Designing a nanobody against an SCP2 domain-containing protein

Target, an SCP2 domain-containing protein from unclassified Chloroflexota: MAEELTIEELMKRMPKAFLPEKAQGVEAVIQFHFTGGEAGDWYAAIAGGACSVDRGRRDNPTLAVTVDEQDWISIIGGKLNAMSAFAEQRLKLKGDLGLAMKMMGYFKL

Starting nanobody, numbered sequentially along its chain: QVQLVESGGGLAQAGGSLRLSCAASGRTSSIKYMAWFRQPPGKEREFVAAGDIYRGPTYYADSVKGRFTISRDNAKNTVYLQMNSLKPEDTAVYYCAAFTRSDDDFVFAKPYWGQGTQVTVSS

Predicted structure:
Amino acid sequence: MAEELTIEELMKRMPKAFLPEKAQGVEAVIQFHFTGGEAGDWYAAIAGGACSVDRGRRDNPTLAVTVDEQDWISIIGGKLNAMSAFAEQRLKLKGDLGLAMKMMGYFKL
Amino acid sequence: QVQLVESGGGLAQAGGSLRLSCAASGRTSSIKYMAWFRQPPGKEREFVAAGDIYRGPTYYADSVKGRFTISRDNAKNTVYLQMNSLKPEDTAVYYCAAFTRSDDDFVFAKPYWGQGTQVTVSS
Repeated sequence: MAEELTIEELMKRMPKAFLPEKAQGVEAVIQFHFTGGEAGDWYAAIAGGACSVDRGRRDNPTLAVTVDEQDWISIIGGKLNAMSAFAEQRLKLKGDLGLAMKMMGYFKL
Repeated sequence: QVQLVESGGGLAQAGGSLRLSCAASGRTSSIKYMAWFRQPPGKEREFVAAGDIYRGPTYYADSVKGRFTISRDNAKNTVYLQMNSLKPEDTAVYYCAAFTRSDDDFVFAKPYWGQGTQVTVSS
């Protein structure tokens, strides 16, 4: 199978991609709503210089992202730019876009 | 509704510079973010730069990092793209985009687009 990663694999790798030096003093929760498959809801929590990830929903997330599973895989794989996806409504955002762009810089691509 | 007009395109030689402007008019108070996209000949439109000039730019396409700078003049409702160290592959129609707030839980609507300005970079 030349299929790349599943959403579960990508989300579980997210903490290793986290750059604590870029997010000093940051406390945030990014809620993901994955569509088009079985992944469902996931969140990433940033606090104390660390990032943790788990399934489910958090109350009052800092940002909420709704995106098809294949589109997210393409974004992480570098085949689809996140801002292009956003402009085309393939990635939907609830929250502040400027904050979302800043938080993308907290992770290695 | 929002109208966007790009200007500043033209012919440049490789290694040269150009500065694009995008002036917004109409219901500009509804605009939350502005960005630049480009469409190279025979290719799909691709992202170039976006940012909040009050906090500095937060995102650039890898192909332009270090060479292009986005900035904003809020008093004029204008965003700029300073393009330095131009390369032939920067040849494209450059479009300005404006993202307006949706009242439906802050979900952003489809952006408004300008008509585009041609940038041509020769060897």

All structures and binding outcomes here were computer predictions, not measurements.

The first variant combined Y33S in CDR1, Y59N in CDR2 and D105N in CDR3, and was predicted to impair binding. Binder Y33 had hydrogen-bonded to target D96 and the G98 backbone, and binder Y59 had rested against target M101. The variant had no reliable pose. Losing aromatic surface was a plausible cause, though no mutation could be blamed individually.

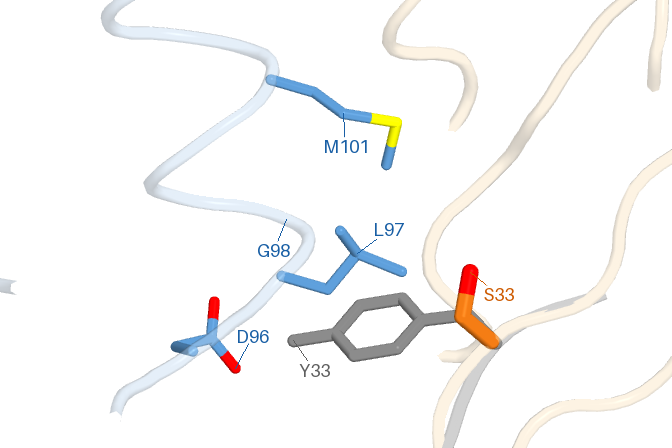
Y33S laid onto the earlier design's pose near target D96, L97, G98 and M101, with the old side chain gray, the new one orange and target residues blue. In every panel, a dashed line is a polar contact in that particular model; the text counts only contacts that most of the models share.

A109N, in CDR3 of the starting design, was predicted to leave binding about the same. The alanine had only grazed target Q89, and the asparagine found no lasting partner, so little was lost or gained.

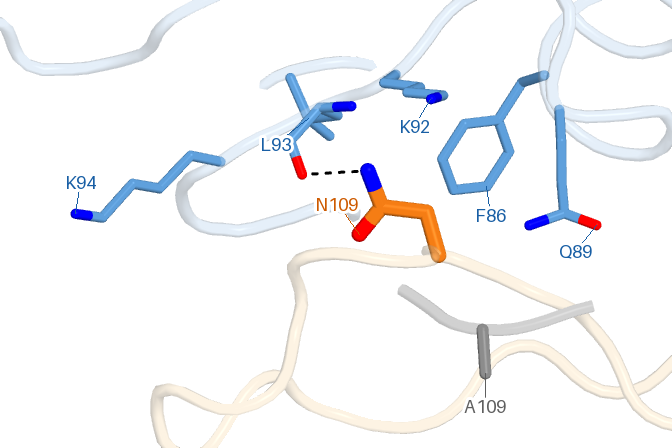
A109N near target F86, Q89 and L93.

F108E, also in CDR3, was predicted to neither stabilize nor destabilize the complex appreciably. The phenylalanine had lain against target F86 and L97, whereas the glutamate lay along target K92 and K94, a suitable neighborhood for an acid. Binder A109 gained a backbone hydrogen bond with target L93, while binder Y33 lost its bond to D96. These exchanges apparently balanced.

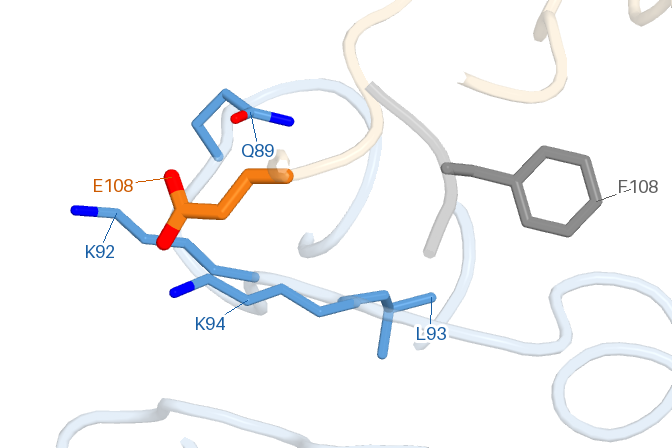
F108E near target K92 and K94, with the old binder laid onto the new pose.

Together, T58L in CDR2 and F108L and P111F in CDR3 were predicted to destabilize the complex. Binder T58 had no steady partner, but F108 had covered target F86 and L97, and P111 had touched target A87. No dependable pose emerged. Crowding by the large ring at 111 was one possible explanation.

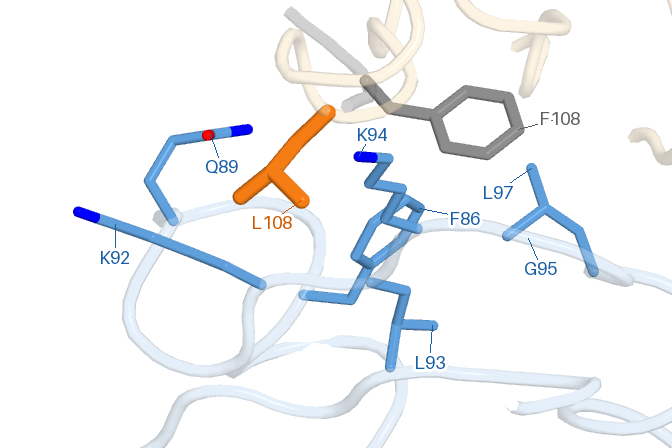
F108L near target F86, K94 and L97.

With F99L in CDR3, predicted binding was essentially unchanged. The phenylalanine had reached target F86 and A87, and the smaller leucine kept only F86. Binder Y59 gained a hydrogen bond to the target M101 backbone as Y33 lost its bond to D96. The starting design remained the running best.

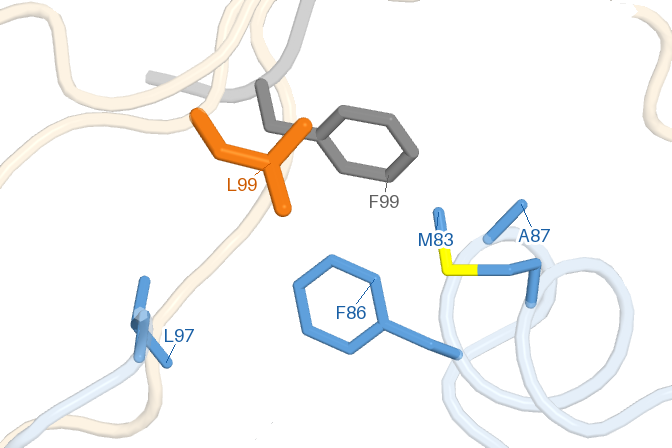
F99L near target F86 and A87.

The CDR3 combination R101Q, F108E and P111V was predicted to boost binding, and it became the running best. Binder R101 had made no steady contact, but the glutamine touched target L97 and hydrogen-bonded to the G95 backbone. Binder E108 again lay along target K92 and K94, and V111 kept the contact with A87. Since F108E alone had been neutral, the gain probably needed at least one of its companions.

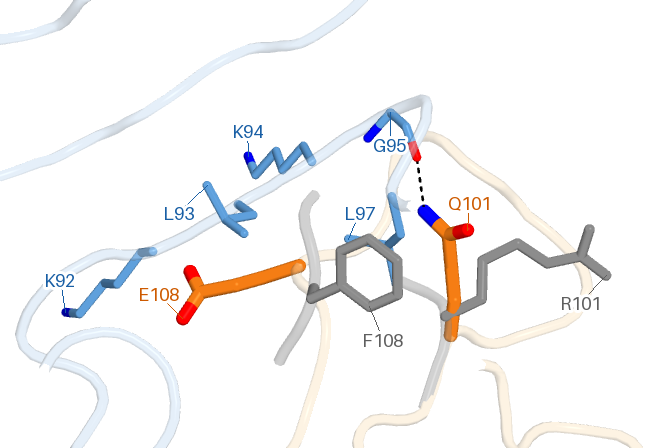
F108E and R101Q near target K92, K94, G95 and L97, with the old binder laid onto the new pose.

Adding D105P and A109N in CDR3 was predicted to improve binding, and both were carried forward. The proline gave up the aspartate's backbone hydrogen bond with target G95. Binder N109 kept the alanine's backbone bond with target L93 and added a side-chain bond to the G95 backbone, while binder Q101 switched its bond to the L97 backbone. A109N had been neutral earlier, so its amide may have needed the altered loop to find a partner. Proline may also have stiffened that loop.

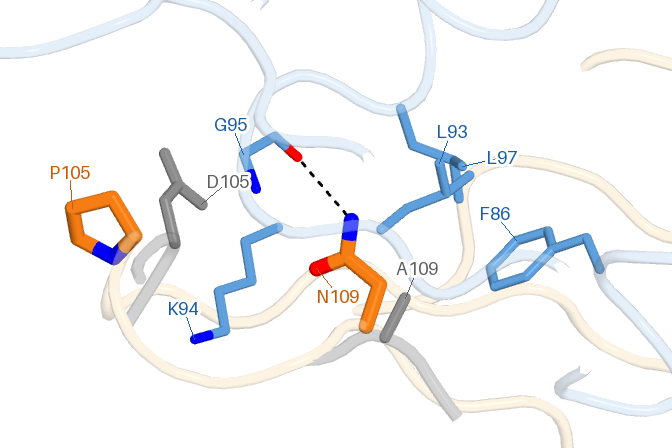
A109N and D105P near target L93, K94, G95 and L97.

V111L was predicted to diminish binding sharply. Valine had touched target F86 and A87, but leucine kept only A87. Binder F99 lost contact with A87, Q101 lost its packing against L97, and framework E44 came close to the like-charged target E88. The longer side chain seemingly displaced its neighbors.

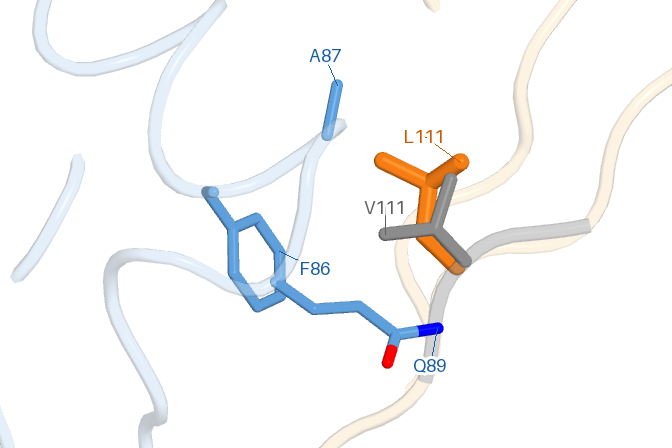
V111L near target F86, A87 and Q89.

A variant with F99L, F106L and N109P, all in CDR3, was predicted to destabilize the complex greatly. Binder L99 kept target F86 but lost M83 and A87, and position 106 only brushed target K94 with either residue. Proline at 109 touched target F86, L93 and L97, but the asparagine's hydrogen bonds disappeared. Because proline has neither a backbone NH nor a polar side chain, it was the likeliest cause.

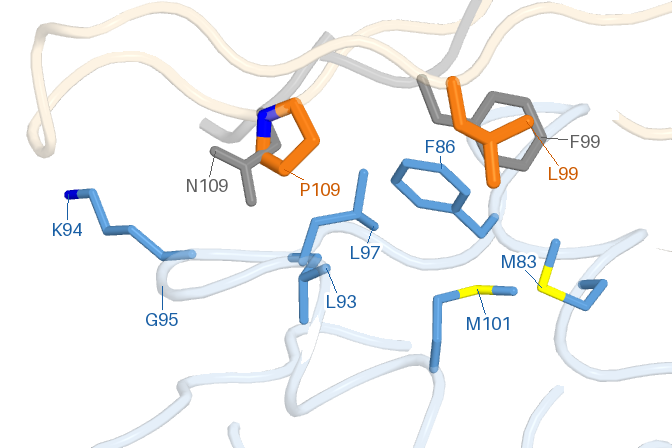
N109P and F99L near target M83, F86, L93 and G95.

Pairing N109G with V111T was predicted to impair binding. Glycine lost the asparagine's bonds to target L93 and G95. Threonine, shaped like valine but more polar, left target F86 and only skimmed A87 and Q89. Either loss could have mattered.

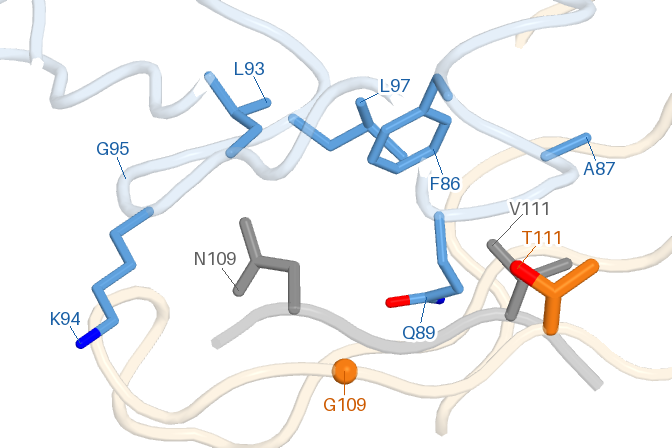
N109G and V111T near target F86, A87, L93 and G95.

K32N, in CDR1, was predicted to diminish binding. Both lysine and asparagine touched target L97, so the contacts did not explain the result.

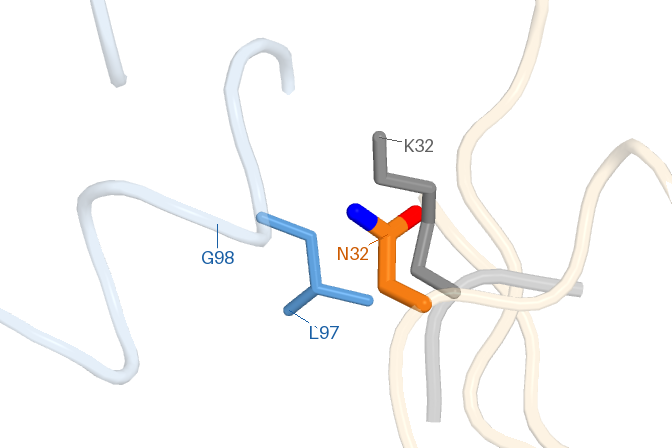
K32N near target L97 and G98.

For Y33W with N109E, binding was predicted to be severely impaired. The tyrosine had rested against target M101, and the tryptophan extended to M83 and F86 as well. The glutamate lost the asparagine's bonds to target L93 and G95, and neighboring binder E108 left both target lysines. The added aromatic contact evidently did not compensate, although tryptophan was never tested alone.

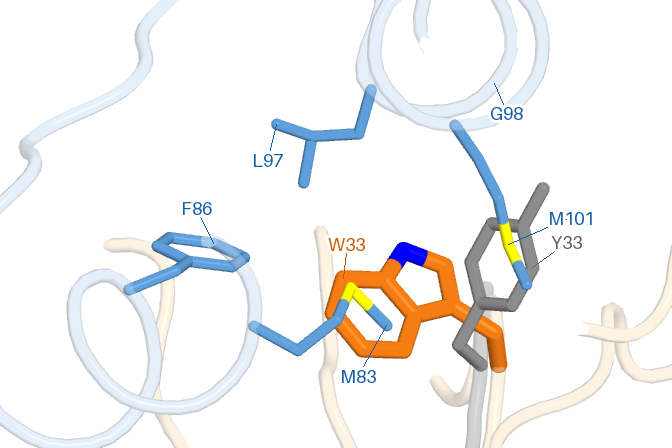
Y33W near target M83, F86 and M101.

P105Y was predicted to destabilize the complex markedly. The proline had made only glancing contact with target K94 and G95, whereas the tyrosine lay against G95 and hydrogen-bonded to the target P61 backbone. Framework R45 also gained a salt bridge with target E88. These gains did not explain the outcome, which perhaps reflected the loss of proline's restraint on the loop.

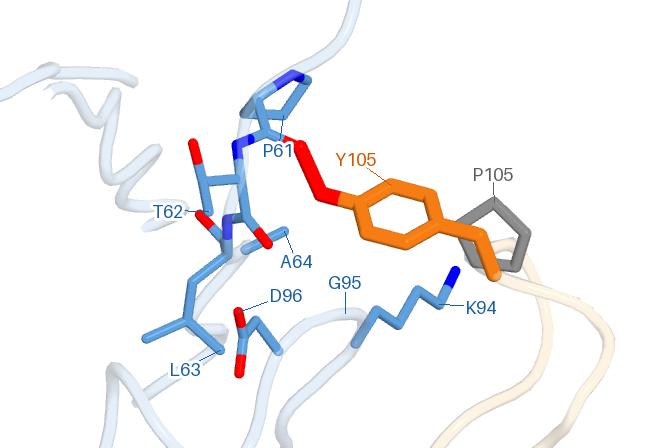
P105Y near target P61, K94 and G95.

N109T was predicted to impair binding substantially. Threonine kept the backbone pairing with target L93, but its short side chain bonded to the L93 backbone instead of reaching G95. Binder Q101 also lost its bond to the target L97 backbone. This single mutation suggested that asparagine's reach to G95 helped organize the loop.

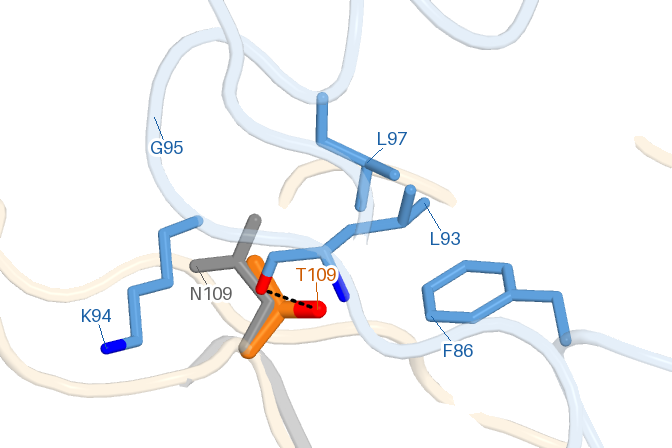
N109T near target F86, L93 and G95.

F99L, now made alone on the running best, was predicted to stabilize the complex and was kept. Leucine retained target F86 and traded M83 and A87 for M101. Binder N109 settled against F86, framework R45 formed a salt bridge with target E88, and the backbone of framework F47 hydrogen-bonded to target S84. The smaller side chain may have let the remodeled loop seat better. The same mutation had been neutral in the starting design and part of a much poorer variant alongside F106L and N109P, so context mattered.

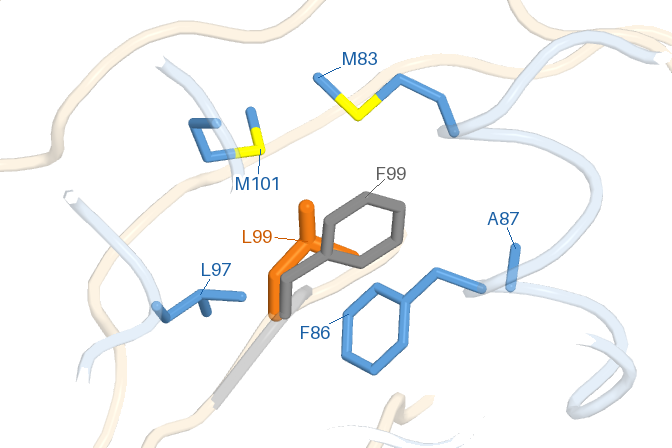
F99L near target M83, F86, A87 and M101.

Combining Y59W with Q101N was predicted to diminish binding greatly. Tryptophan kept the tyrosine's contact with target M101 but lost M83. The shorter amide at binder position 101 kept its bond to the target L97 backbone and added one to D96, yet no longer lay against G95 and L97. Lost packing may have outweighed the new polar contacts, but the mutations were not separated.

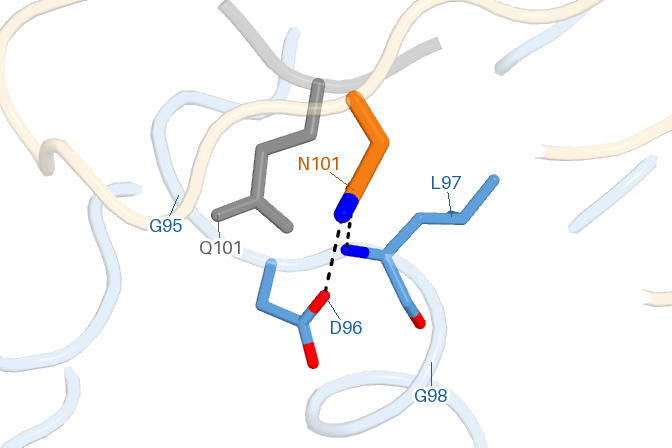
Q101N near target G95, D96 and L97.

The best design overall carried F99L, R101Q, D105P, F108E, A109N and P111V. It had a confidently modeled interface and was predicted to bind far better than the starting nanobody.

Final nanobody: QVQLVESGGGLAQAGGSLRLSCAASGRTSSIKYMAWFRQPPGKEREFVAAGDIYRGPTYYADSVKGRFTISRDNAKNTVYLQMNSLKPEDTAVYYCAALTQSDDPFVENKVYWGQGTQVTVSS

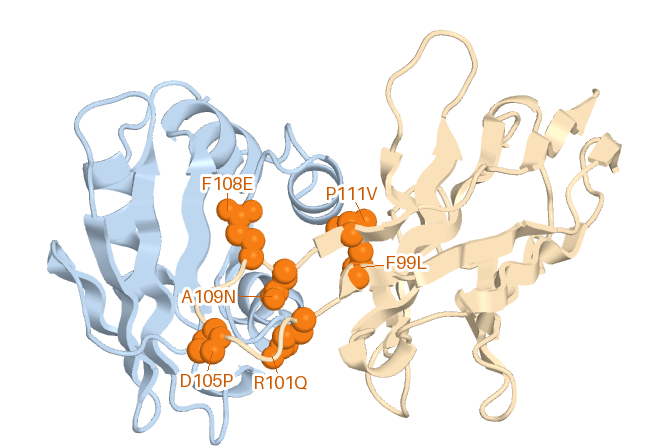
The final complex, with the target pale blue, the binder pale orange and side chains that differ from the start shown as orange spheres.

The predictions favored a binder that covered the target's nonpolar helical surface at M83, F86, A87, L97 and M101. Binder Y33, F37, F47 and Y59 supplied aromatic cover, with compact aliphatic side chains at L99 and V111 and a lysine at 32 beside target L97. The exposed target backbone from L93 to L97 suited amides of the right length, asparagine at binder 109 and glutamine at 101, with proline at 105 in the loop between them. At the edges, binder E108 lay along target K92 and K94, and R45 paired with target E88.

The predictions argued against replacing N109, lengthening V111, or substituting P105 with tyrosine or K32 with asparagine. Changes at Y33, Y59 and Q101 also looked risky, though they were tested only in combinations. Extra contacts alone did not ensure better predicted binding, and mutations that were neutral at first could be worth retesting once their neighbors had changed.